Designing a minibinder against TsaE

TsaE is a bacterial protein that helps make the tRNA modification threonylcarbamoyladenosine. The target here comes from the Terrabacteria group, and its binding site combines an exposed strand edge, a patch of aromatic side chains and an acidic helix.

Target sequence: MKYIFISKSSEETKRVAERLAGFLFPGAVITLDGPLGSGKTTFVGGVAKGLDILERVISPTFNIMKCYFEARLPMFHIDAYRLENRDSELGLEEFIEGEGVTLIEWPDYIKPLIPASHLRIVIKALDENSRRITFENIGSAYEQVIKSLKETENV

Starting binder, 63 residues: MTSLEIQKELIEEMAKSSPKKSKELKKELMREILRSRPSKKEFNEISSYFYKNLGVPLPIEVQ

Computed backbone of the complex, before any changes:
């Protein structure tokens, strides 16, 4: 199942991400694909807001993963760009397989750790301010999440 | 034992273990961090202890 949302600003990108967070569940895993500057970290900020996270979200580039425990659900924000497939040496699977919400930027760099069932998000620039955000259920666990999110588009 | 004491003992055991055993102990450490949900201050103490004993930083941060 696929859902496409056209965002006209970074604020709209944050708002759709915040709405998505309302339908996430313990152990949810989300992958974020898109080039540098596409809005991946902006999207993570929206999810964080929907999880009642008060801290500013920035990419965890140097630390690989940032953990946010003071939240409605714990959030684990991974930037896999620098990992070069050395993920098994870092113990990240314990978090990904845990009961928090995991958001993974640059997921191709840690493919072996990505569960068979996950929510795949692709962000493409349409122009300077607009993005096409594609939400795709991979496997079986995210169809209801996508259906629920789609139903909020016109509310 | 407190979660902090458990984590420190795991780090100490990693420092004197084979690479294979140390990998398994690292999983236990990550599991204990996840279970305990440390504050930023509590985590920074563990992160510093990890660096002191193992010579490399933990690749995670708590906000």

Below, target residues are always identified as such, and all others belong to the binder. The binder's second helix sets Met30 and Leu34 against target Phe95, while Lys27 and Arg31 form salt bridges with target Glu93 and Glu94, respectively. Its tail, Pro59 to Gln63, pairs through backbone hydrogen bonds with target Met65 and Cys67.

Every structure and every effect on binding described here comes from computation, not experiment. Each design is made from, and compared with, the best so far, called the parent.

1. Once R37G, L58K and I60R are in the sequence, predicted affinity is far lower. In the parent, Arg37 lies against target Phe69 and Pro74, and the strand residue Ile60 against target Met65 and Phe95. The variant docks differently: Arg60 makes a backbone hydrogen bond to target Arg82, while Gly37 and Lys58 only graze the surface. Putting a charge into the nonpolar site of Ile60 is a plausible cause, though the swaps are not tested separately.

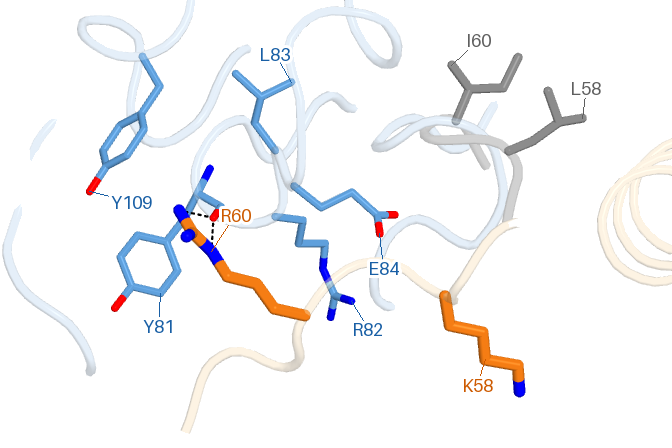
I60R and L58K near target Tyr81, Arg82 and Glu84, with the binders superimposed, old side chains gray, new ones orange and target residues blue. Here and below, any dashes link polar atoms that lie close in one sampled model; only those that persist from model to model count as bonds in the text.

2. Carrying K27D and V62L, the design is probably a far weaker binder than the parent. No reliable pose emerges, so only the old contacts offer clues. Aspartate would replace the Lys27 salt bridge to target Glu93 with repulsion, and leucine may fit less well than Val62 against target Phe69.

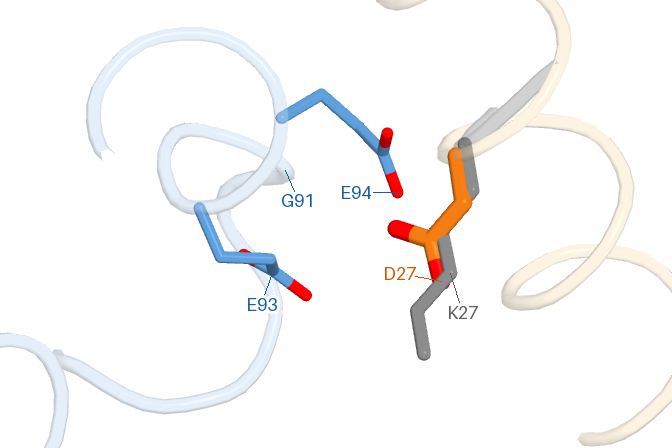
K27D beside target Gly91, Glu93 and Glu94.

3. Combining L58F, P59V and Q63M yields a binder predicted to grip about as firmly as the parent. Valine has the backbone NH that proline lacks, and Val59 hydrogen-bonds with target Ile64 as well as Met65. Phe58 gains a backbone bond to target Asn63, Met63 preserves the glutamine's contacts, and Arg37 loses touch with target Pro74. These exchanges bring no clear advantage, and the parent stays.

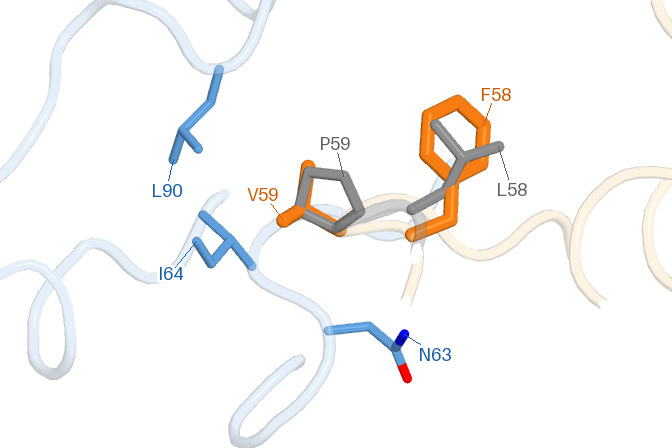
P59V and L58F with target Asn63, Ile64 and Leu90.

4. For the R31H and L34F variant, predicted binding deteriorates. His31 still touches target Glu94 but, being shorter and mostly neutral, gives up the salt bridge. Phe34 keeps the leucine's contacts with target Phe76 and Phe95 and reaches target Gly98, while Pro59 leaves target Ile64. Either the lost charge pair or the added bulk could be responsible.

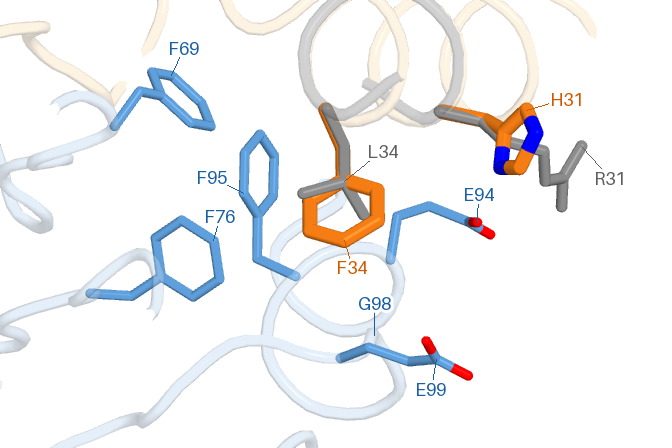
L34F and R31H with target Phe76, Glu94, Phe95 and Gly98.

5. Modelled binding by the M30Y, L34I and R37M variant resembles that of the parent. Tyr30 occupies the methionine's site and adds a hydrogen bond to the backbone of target Leu90. Ile34 exchanges target Phe76 for Glu94, and Met37 holds target Phe69 but not Pro74. Gains and losses may cancel, and the swaps are not kept.

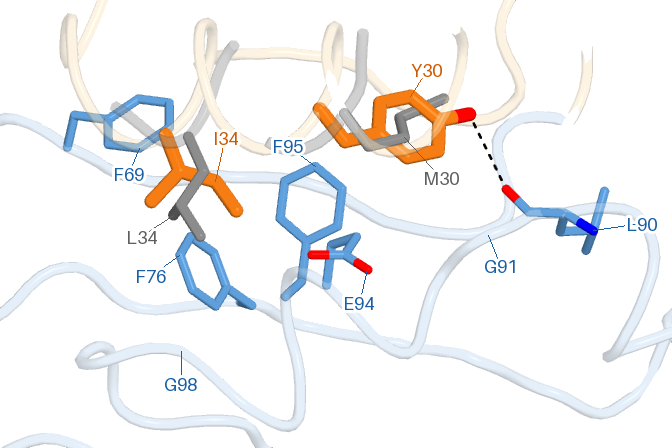
M30Y and L34I among target Phe76, Leu90, Glu94 and Phe95.

6. The K23D, R37M and L58Y variant is predicted to associate far less readily, and its position on the target is uncertain. In the parent, Lys23 and Leu58 merely brush target Ser88 and Asn63, so lost contacts explain little. Met37 is tolerated in design 5, which points toward the other swaps, perhaps the negative charge of Asp23 near an acidic surface.

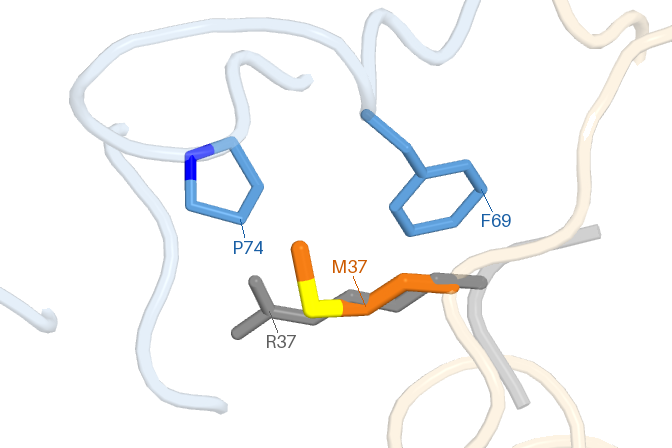
R37M beside target Phe69 and Pro74.

7. With M30F and Q63V in place, computed affinity is higher. Phe30 covers target Gly91, Glu94 and Phe95 as methionine does, but a rigid ring may fill the space over the glycine better. Val63 retains the backbone bond to target Cys67 and the packing against target Lys66 and Tyr68, and also reaches target Glu55. Ile33 now meets target Phe69. Either swap could supply the gain, and both enter the new parent.

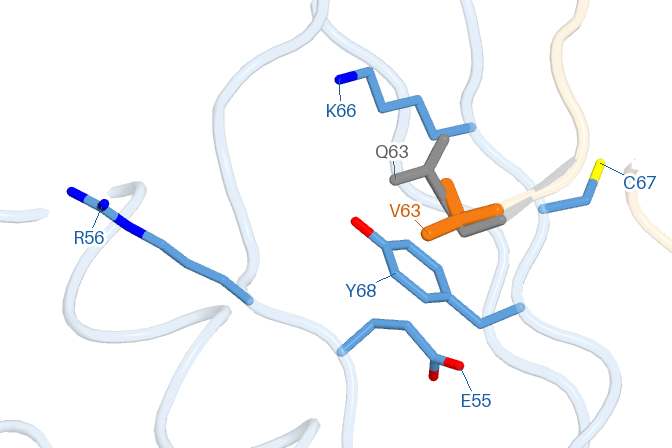
Q63V with target Glu55, Lys66, Cys67 and Tyr68.

8. Carrying V62L and V63K, the binder is expected to be far weaker than its parent. No dependable complex is found. Lys63 would bring a positive charge alongside target Lys66, where valine packs in the parent. V62L also appears in design 2, suggesting that the strand prefers a compact, beta-branched residue against target Phe69, although neither design isolates it.

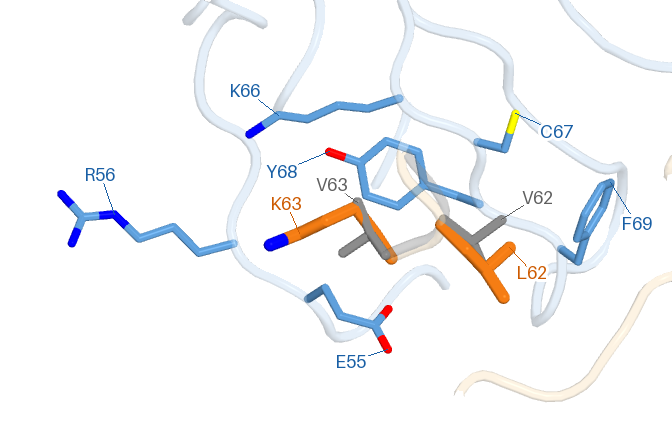
V63K and V62L near target Glu55, Lys66, Tyr68 and Phe69.

9. Together, R37A and E61T yield a binder whose modelled grip is about as firm as the parent's. Ala37 still touches target Phe69 but loses target Pro74. Thr61 maintains the backbone bonds to target Met65 and Cys67 and rests against target Asn63 and Lys66. Neither long, charged side chain seems essential here, but the parent is retained.

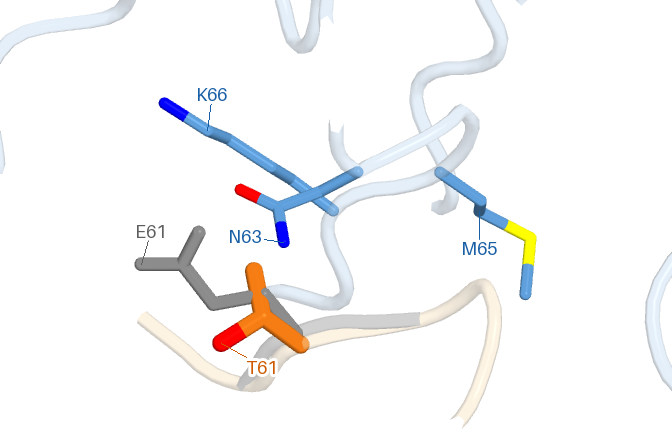
E61T with target Asn63, Met65 and Lys66.

10. For the K26Q, I33V and S47A variant, predicted binding improves. Lys26 only skims target Glu89 and Leu90 in the parent, whereas Gln26 hydrogen-bonds to the backbone of that leucine. Val33 keeps the contact with target Phe69, and position 47, in the third helix, has no lasting target contact before or after. The amide's bond is the most visible explanation, though an unproven one. All three swaps are carried forward.

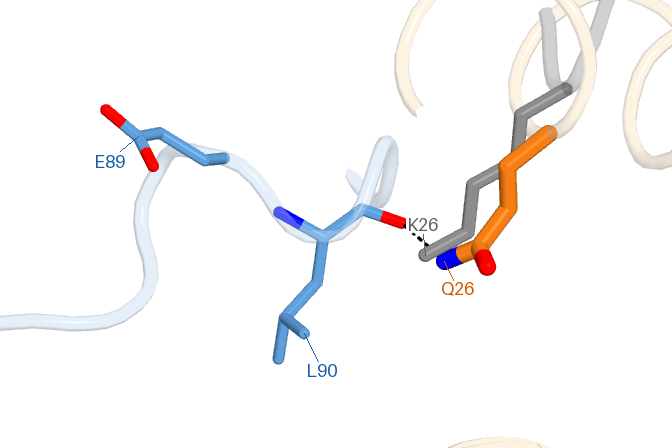
K26Q beside target Glu89 and Leu90.

11. Computed binding by the F30M, L34A and V63Q variant trails far behind that of the parent. Leu34 spans target Phe76, Glu94 and Phe95, but alanine reaches only the last. Met30 keeps the ring's partners, while Gln63 loses target Glu55. Nearby, Lys27 stops packing against target Glu94, and Val33 shifts from target Phe69 to Phe95. Undoing design 7 and hollowing out the helix face probably both contribute.

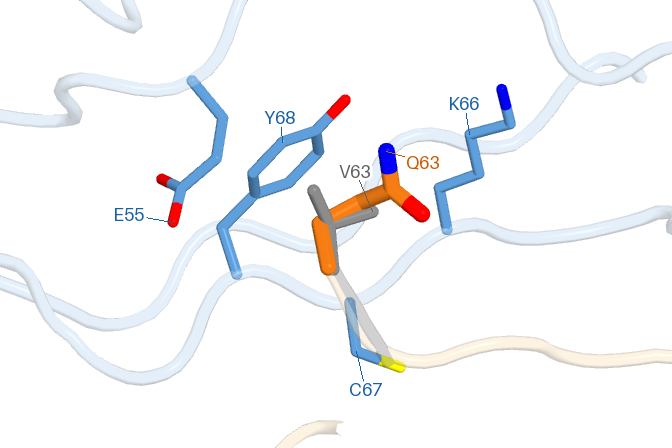
V63Q with target Glu55, Lys66, Cys67 and Tyr68.

12. The F30Y, P38Y and P59E variant is expected to associate less readily than the parent. Tyr30 retains the phenylalanine's contacts, but Tyr38 scarcely reaches target Phe69, on which the loop proline rests. Glu59 gains a salt bridge to target Arg86, plus packing and a backbone bond with target Ile64, while losing target Leu90. The new polar contacts may not repay the prolines' lost packing and rigidity.

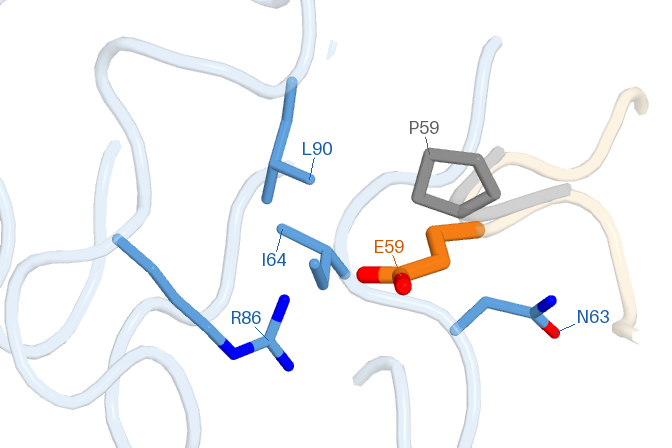
P59E among target Asn63, Ile64, Arg86 and Leu90.

13. Once K23H, F30L and E61A are introduced, predicted affinity drops sharply. In this parent, Lys23 forms a salt bridge with target Glu89, as does Glu61 with target Lys66. These bridges disappear, although strand pairing survives. Positions 27, 30 and 34 also cease to pack against target Glu94. Since design 9 tolerates threonine at 61, the helix changes may matter more.

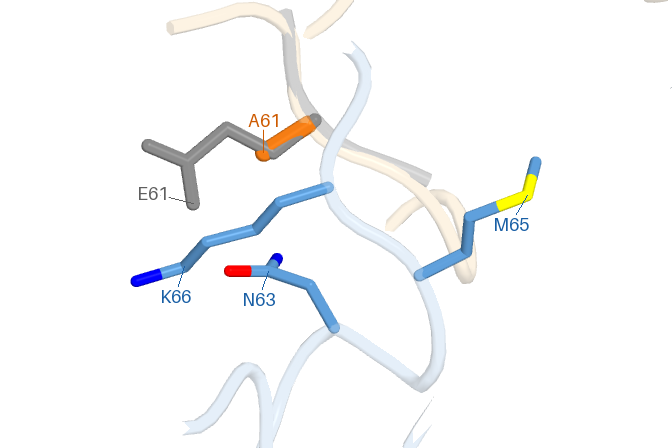
E61A beside target Asn63, Met65 and Lys66.

14. Carrying K23Y, F30M and E61W, the design is predicted to be a far weaker binder. The same salt bridges are lost: Tyr23 only grazes target Leu90, and Trp61 keeps the backbone pairing but carries no charge. Met30 retains the ring's partners, while Lys27 again loses target Glu94. Aromatic bulk appears a poor substitute for these charges, though removing Phe30 complicates the comparison.

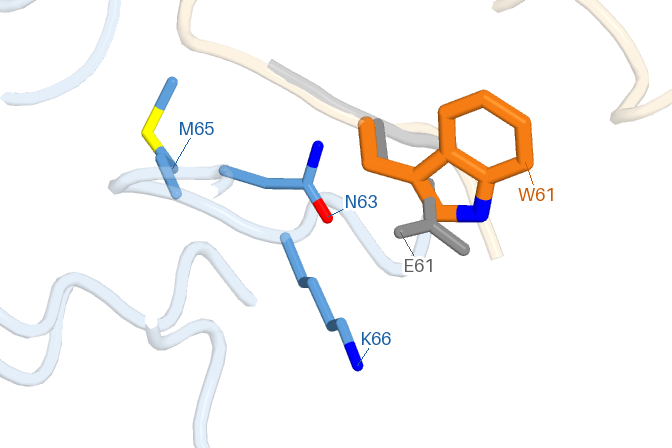
E61W beside target Asn63, Met65 and Lys66.

15. Pairing Q7M with E28A yields a binder expected to hold the target about as firmly as the parent. These positions, in the first and second helices, make no steady target contact in either form, which fits the result. Elsewhere, Val33 gains target Phe95 and Pro59 loses target Leu90. The swaps are not kept.

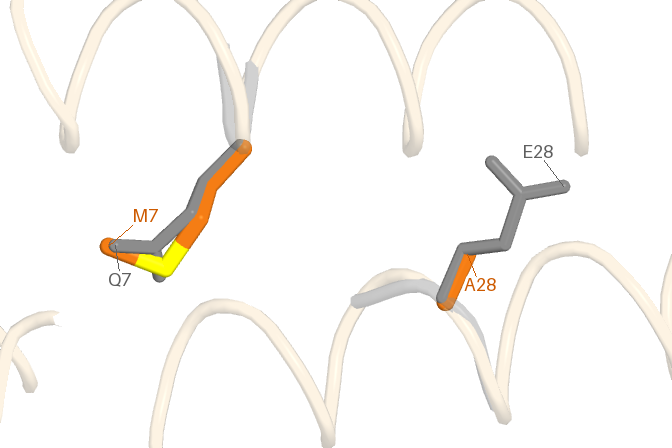
Q7M and E28A, with no target residue near enough to draw.

16. For the K8F, M14R and I46V variant, predicted binding deteriorates greatly, and no trustworthy pose is found. These positions in the first and third helices have no steady target contacts in the parent, so the interface does not explain the result. The swaps may disturb the binder's own fold.

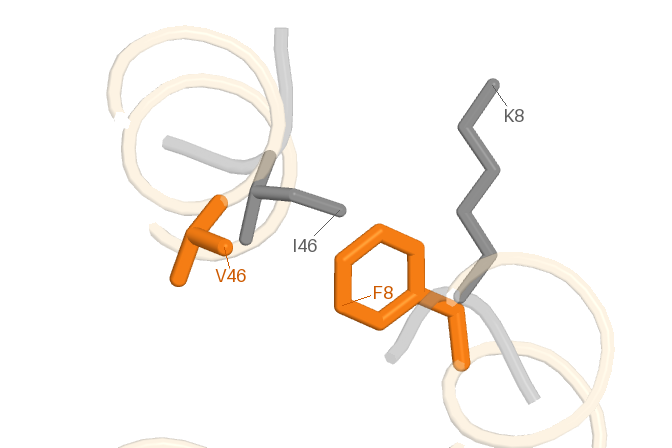
K8F and I46V superimposed on the parent's pose, with no target residue near enough to draw.

The best design overall is design 10, which carries K26Q, M30F, I33V, S47A and Q63V. It is predicted to bind far better than the starting binder, and its interface is modelled with confidence.

Final sequence: MTSLEIQKELIEEMAKSSPKKSKELQKELFREVLRSRPSKKEFNEIASYFYKNLGVPLPIEVV

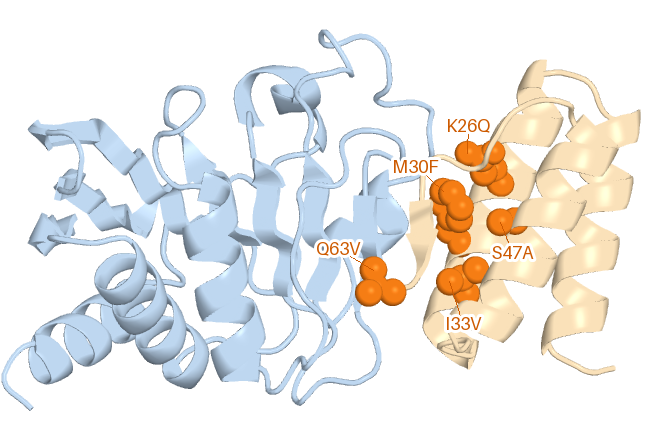
The whole final complex, with the target pale blue, the binder pale orange and side chains that differ from the start as orange spheres.

The predictions favor a binder that covers the aromatic patch with a helix and extends the target's sheet with its tail, though preferences at single positions are inferred from grouped swaps. On the helix, they favor phenylalanine at 30 and a leucine-sized aliphatic residue at 34 against target Phe95, with a nonpolar residue at 33 against target Phe69. Around this core, they favor glutamine at 26 and positive side chains at 23, 27 and 31, facing target Glu89, Glu93 and Glu94.

In the tail, the predictions favor intact backbone pairing with target Met65 and Cys67, isoleucine at 60, glutamate or threonine at 61, and valine at 62 and 63. Position 37 appears more forgiving, accepting methionine or alanine. The changes to avoid are acidic residues facing the target's glutamates, a charge at 60 or 63, leucine at 62, a very small side chain at 34, and drastic swaps in the supporting helices, even where they do not touch the target.